A binder for this site on the YcfA family protein from Dyadobacter has to cover oily and aromatic side chains on the target's helices while accommodating the lysines and exposed loop backbone around them. Interfaces were judged from modelled structures, so every contact and outcome here was computed, and nothing was measured.

Target sequence: MTQIKKLLAWFHSKPKDLVWRELILILKFYGYEELPPGKTGGSRIKFADHEKRIISLHKPHPTPIVKSYVIDQIITTLKENGKIKND

Starting 90-residue minibinder: SEEEEERLAMELIIAVMGGVLGGKPREEIMRKVREIMGRISYATALDALNVTREFAEEVKLTPKEARLMREVLREMARLVRRKRREALAQ

Co-folded model of the target and the binder:
Amino acid sequence: MTQIKKLLAWFHSKPKDLVWRELILILKFYGYEELPPGKTGGSRIKFADHEKRIISLHKPHPTPIVKSYVIDQIITTLKENGKIKND
Amino acid sequence: SEEEEERLAMELIIAVMGGVLGGKPREEIMRKVREIMGRISYATALDALNVTREFAEEVKLTPKEARLMREVLREMARLVRRKRREALAQ
């Protein structure tokens, strides 16, 4: 139960060791769905909200760890797209 | 199992929050809610309801999303009350 609360709190702390699977859960929580790969097969994985606003990411390699600057960018986008209240 | 119930609770909360914020049809969200509610204990369902209420206060909701969230929370509460009655009958 508290695991999702812990995950969201941890995400907002901008951790150094968030993994890709955890990021996917967070994006789903905010209403983003992973889109099918494009015809040209780019390496980016794209997520869209219900208004078709895109978050485009590289899946981390070789480890699943998401870099902190990516987390910062996602938080900024969530605020701009009206998913998180501005302070 | 306890691990299975925690996984289902996380799935439930994400399905509700992500469904509402992602503009999914009301019936799609309700179907998922009813499915998961049938697979978890009363205690887990009550905790999931309470956590979802807290998140609904923390996120920004449009008026349409807020109406849908209230409807979903109402149904979750109804199902929690049903599970409580079933647990007491045993």

The binder's helix 1 lay across the target's I4, L25, K28, F29 and Y30. Helix 3 met the target's I4, K5, L8 and F29, and the loop after it reached the target's G82 and K85. Each candidate made two changes to the binder, starting from the running best.

The first candidate changed M to L at position 17, in helix 1 against the target's F29, and T to D at position 44, a helix 3 site with no steady contact. It underperformed badly in silico. No reliable complex emerged, leaving it unclear whether the branched leucine or the new charge was responsible.

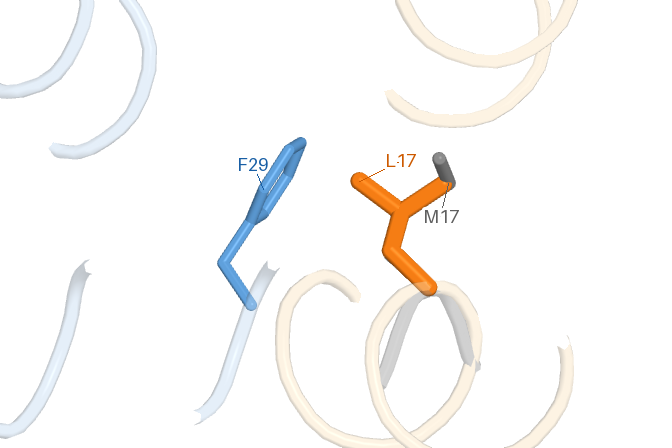
M to L at position 17 beside the target's F29, overlaid on the earlier pose, with the old side chain gray, the new one orange and target residues blue, as in all close-ups. In every panel, a dashed line is a polar contact in that particular model; the text follows the consensus of the predictions, so the two can differ.

Next came V to K at position 59 and K to E at position 60, both in the loop after helix 3. The valine had only grazed the target, while the lysine rested on its G82 and K85. The pair was computed to be unfavorable. K59 hydrogen-bonded to the backbone of the target's K83, but E60 kept only K85, and the binder's E57 lost its backbone hydrogen bond to K85. Those losses may have outweighed the new bond.

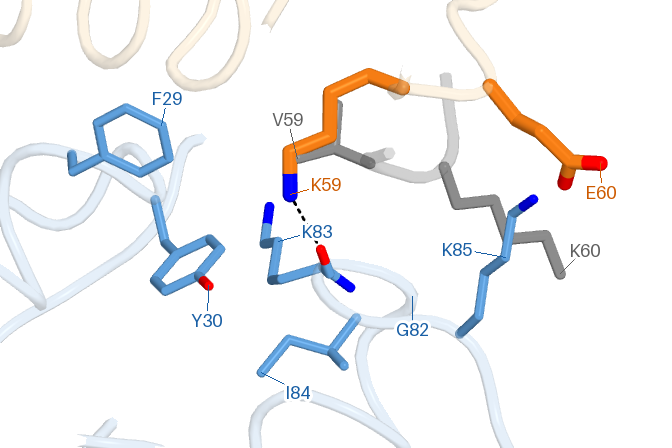
V to K at position 59 and K to E at position 60, with the target's F29, Y30 and G82 through K85.

The binder's E6, in helix 1, hydrogen-bonded to the target's Q3, and E54, in helix 3, formed a salt bridge with the target's K5. Changing E to N at position 6 and E to L at position 54 was computed to be strongly unfavorable. Both interactions vanished, and the binder's V51 left K5 too. Leucine cannot balance a lysine's charge, which probably contributed.

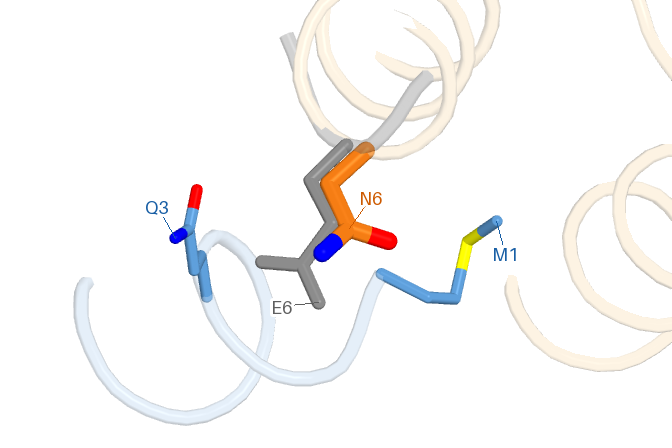
E to N at position 6, with the target's M1 and Q3.

Another candidate combined G to H at position 22, where helix 1 skimmed the target's G31 and H50, with F to V at position 55, where helix 3 covered the target's I4, K5, L8 and F29. It performed about level in silico and was not kept. H22 hydrogen-bonded to the target's G31 backbone and lay against G31, E33 and D49. V55 reached only F29, now also touched by the binder's V59. The gains may have offset the smaller side chain.

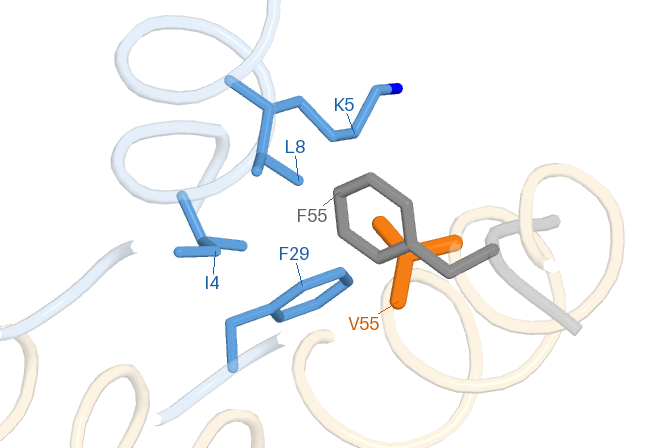
F to V at position 55, with the target's I4, K5, L8 and F29.

I to F at position 13 and V to I at position 51 enlarged residues that sat on the target's I4 and K5, respectively. In silico, this candidate underperformed by a wide margin. F13 added the target's F29 and I51 added M1, yet the binder's I14 and F55 both lost I4. The extra bulk may have displaced neighbors that already fitted.

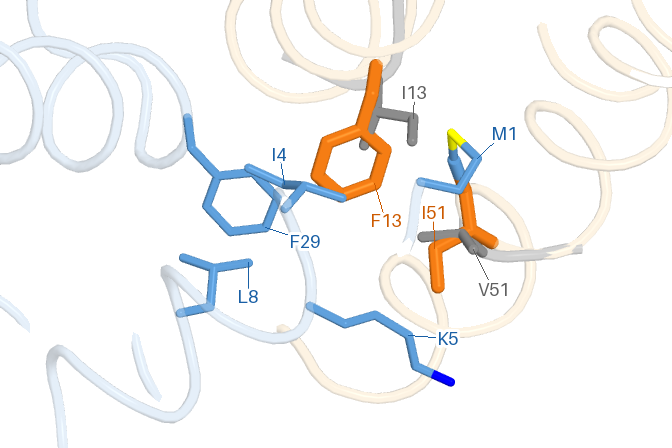
I to F at position 13 and V to I at position 51, with the target's M1, I4, K5, L8 and F29.

The contact with the target's I4 was altered again by I to M at position 13, alongside D to F at position 47, a helix 3 residue with no consistent partner. The result was computed to be highly unfavorable, with no dependable binding mode. Both replacements at 13 gave up a compact, beta-branched shape that may suit this spot, though neither was tested alone.

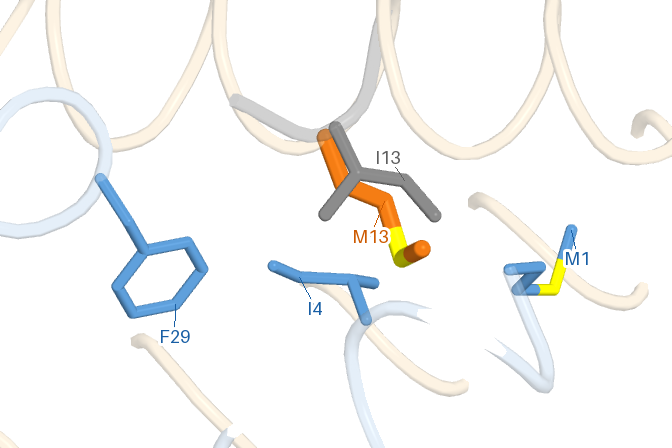
I to M at position 13, with the target's M1, I4 and F29.

F to L at position 55 trimmed the ring covering the target's I4, K5, L8 and F29, while K to V at position 60 replaced the lysine on its G82 and K85. This candidate outperformed in silico and became the running best. L55 retained all but I4. V60 lay along the target's G82 through K85 and made a backbone-to-backbone hydrogen bond with K83. The binder's V59 gained F29, although E57 lost its bond to K85. Valine favors extended backbone and carries no charge to repel nearby lysines, so it plausibly seated the loop better, but the two changes share the credit.

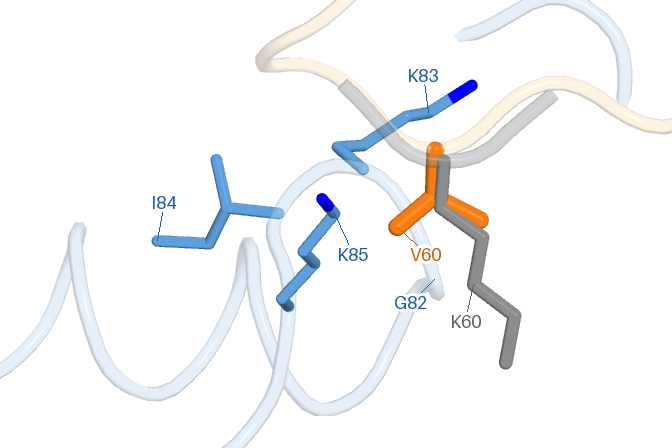
K to V at position 60, with the target's G82, K83, I84 and K85.

E to S at position 57, in helix 3, and E to D at position 65, in helix 4, involved side chains that just brushed the target's K85 and H50, respectively. The computed effect was roughly neutral, and the running best stood. S57 stayed marginal and D65 had no steady contact, suggesting that neither side chain carried much load.

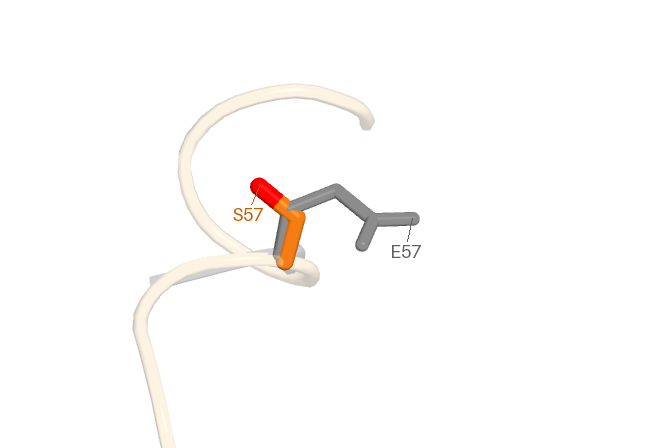
E to S at position 57, with no target residue near enough to draw.

The following candidate changed D to R at position 47, then touching the target's M1, and V to E at position 60, which spanned the target's G82 through K85. It underperformed in silico. R47 still touched M1 and the binder's E57 regained its bond to K85, but E60 lost I84 and all contact with K83, including the backbone bond. Looser loop packing was a likely cause.

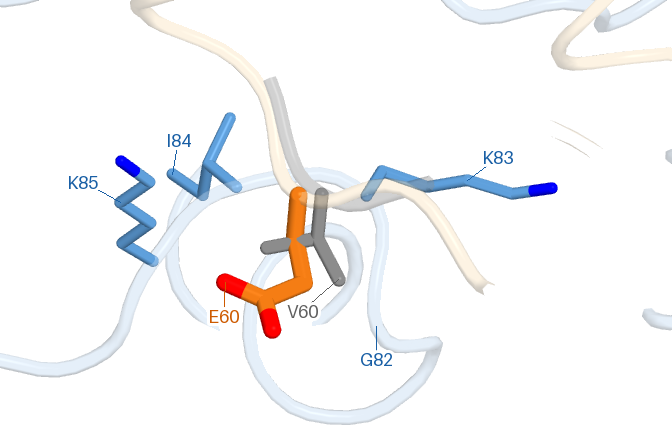
V to E at position 60, with the target's G82 through K85.

V to E at position 60 recurred on that same stretch of target, now with A to V at position 48, a helix 3 residue scarcely reaching the target's M1. This was also computed to be unfavorable. V48 made no lasting contact. E60 kept the K83 backbone bond and the binder's E57 bonded to K85, but packing again shrank to G82 and K85. Close nonpolar contact seemed to matter more here than a charge opposite to the target's lysines.

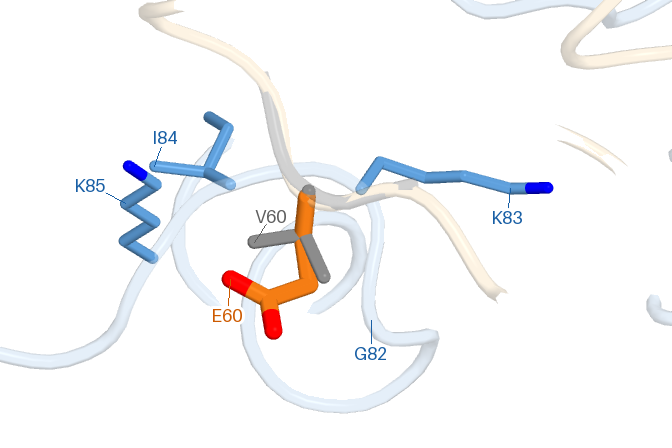
V to E at position 60, shown against the target's G82, K83, I84 and K85.

Two lysines entered with I to K at position 14, whose isoleucine lay on the target's I4, L25 and K28, and E to K at position 54, the partner of the target's K5. The candidate underperformed severely in silico and yielded no credible complex. Presumably one charge was hard to bury on the oily patch, while the other turned attraction into repulsion.

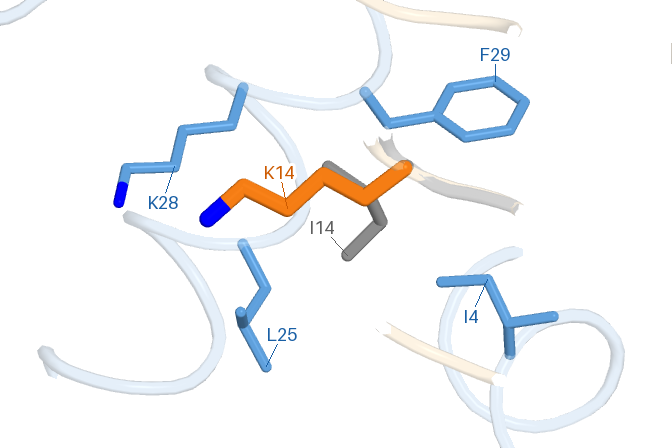
I to K at position 14, overlaid on the earlier pose, with the target's I4, L25, K28 and F29.

M to I at position 17, on the target's F29, was paired with E to Q at position 65, at the fringe of the target's H50. The combination was computed to be favorable and was carried forward. Both residues kept their previous contacts. The binder's I14 regained F29, while L21 lost a backbone hydrogen bond to the target's K83. A stiffer isoleucine may have organized the packing around F29, though the contacts explain the gain only partly.

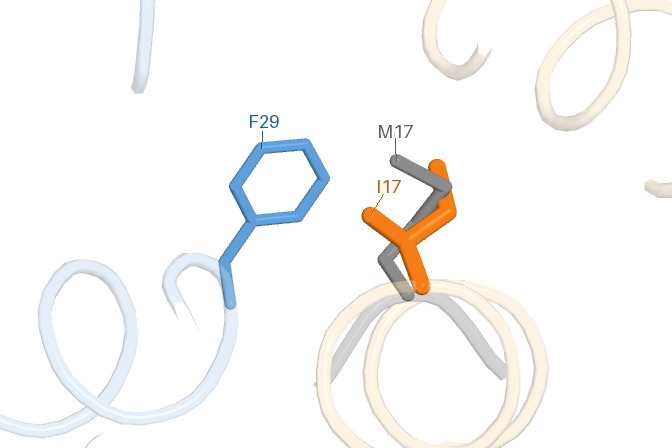
M to I at position 17, with the target's F29.

The binder's K24, in the loop after helix 1, formed a salt bridge with the target's E33, and L55 at this stage touched the target's I4, K5, L8 and F29. With K to L at position 24 and L to I at position 55, the design underperformed heavily in silico. L24 hardly reached E33, I55 lost I4 and L8, and the binder's I14 slipped off F29. Either the missing charge pair or the thinner packing could account for it.

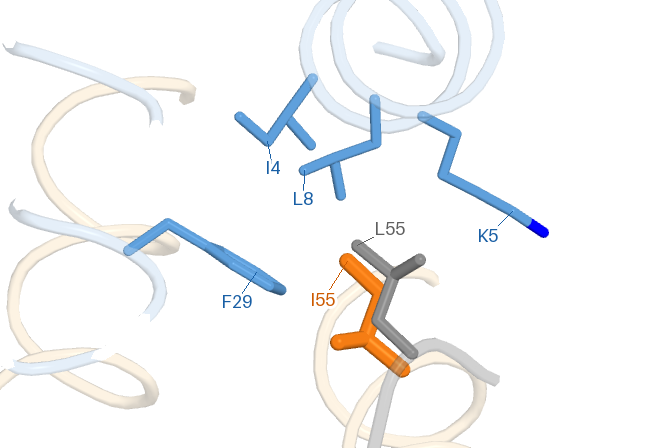
L to I at position 55, with the target's I4, K5, L8 and F29.

Then came M to N at position 10, where helix 1 leaned on the target's Q3 and I4, and M to L at position 69, in helix 4 with no steady contact. This pair outperformed the running best in silico and replaced it. N10 preserved the packing and added hydrogen bonds to the backbone of the target's T2 and I4, and the binder's V59 picked up Y30. A short amide suits exposed backbone near a helix start, making N10 the likelier contributor, although L69 could have helped the binder's fold.

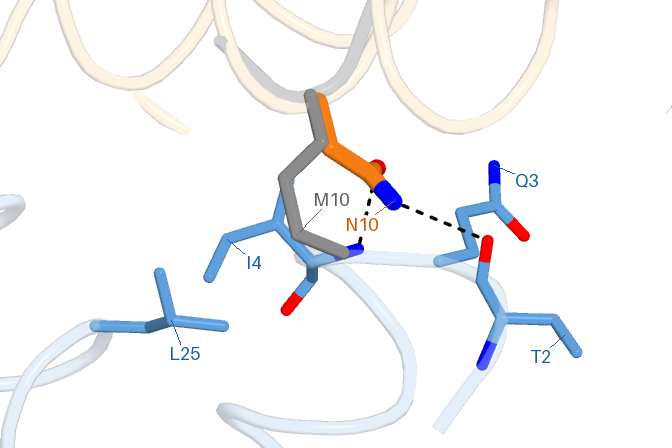
M to N at position 10, with the target's T2, Q3, I4 and L25.

I to V at position 14 shortened the residue spanning the target's I4, L25, K28 and F29, and G to D at position 18 added a side chain where helix 1 made a backbone-to-backbone hydrogen bond with F29. These changes were computed to be very unfavorable, and the model found no convincing pose. Such a close backbone approach probably left little room for aspartate.

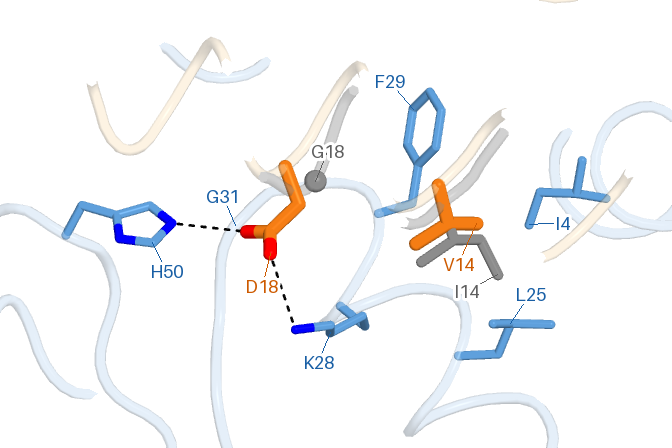
I to V at position 14 and G to D at position 18, with the target's I4, L25, K28, F29, G31 and H50.

I to V at position 14 was also tried on that patch with L to A at position 55, where leucine covered the target's K5, L8 and F29. The in silico result was again a large underperformance. V14 kept all four partners, but A55 touched only F29 and the binder's V51 lost K5. Shrinking both side chains likely left the interface underfilled.

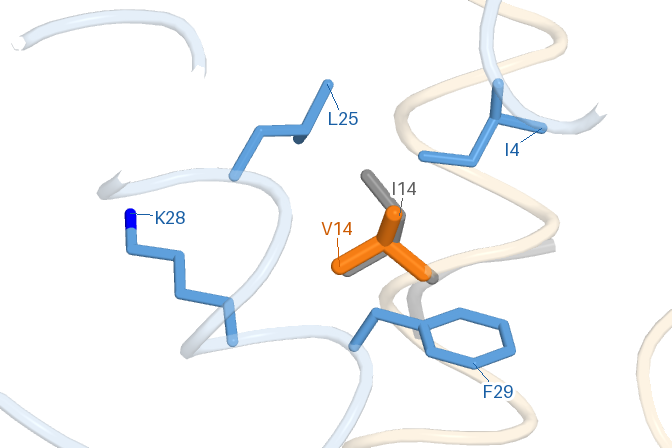
I to V at position 14, with the target's I4, L25, K28 and F29.

In helix 3, E to P at position 54 replaced the salt-bridge partner of the target's K5, and E to G at position 58 replaced a residue grazing the target's K83 and I84. The candidate was computed to be unfavorable. P54 had no stable contact and G58 remained peripheral. Besides losing the charge pair, the helix may have been weakened, since both proline and glycine tend to disrupt helices.

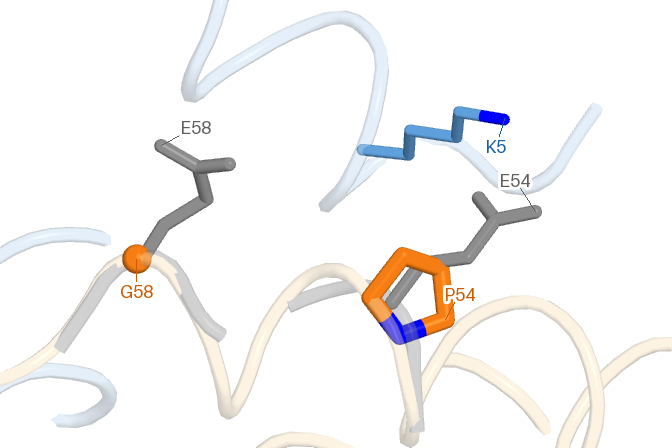
E to P at position 54 and E to G at position 58, with the target's K5.

The overall best carried M to N at position 10, M to I at position 17, F to L at position 55, K to V at position 60, E to Q at position 65 and M to L at position 69. It far outperformed the starting design in silico, with a confidently predicted interface.

Final sequence: SEEEEERLANELIIAVIGGVLGGKPREEIMRKVREIMGRISYATALDALNVTRELAEEVVLTPKQARLLREVLREMARLVRRKRREALAQ

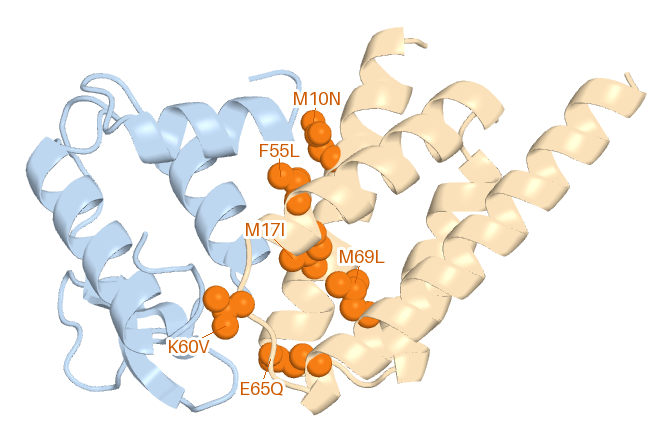
The final complex, with the target pale blue, the binder pale orange and side chains differing from the start as orange spheres.

For this target, the predictions favor a medium-sized aliphatic core: the binder's I13, I14, I17 and L55 over the target's I4, L8, L25 and F29, flanked by L21 and V59 on the target's Y30. They favor glycine at binder position 18 for the close approach to F29, a small amide at 10 for the target's T2 and I4 backbone, and valine at 60 along the target's K83 through K85. At the edges, they favor keeping the binder's E54 opposite the target's K5, and its K24 opposite the target's E33.

Because changes came in pairs, these preferences remain inferences. The predictions argue against charge at binder positions 14, 18 or 60, longer or bulkier residues at 13, shrinking 14 and 55 together, and giving up either salt bridge.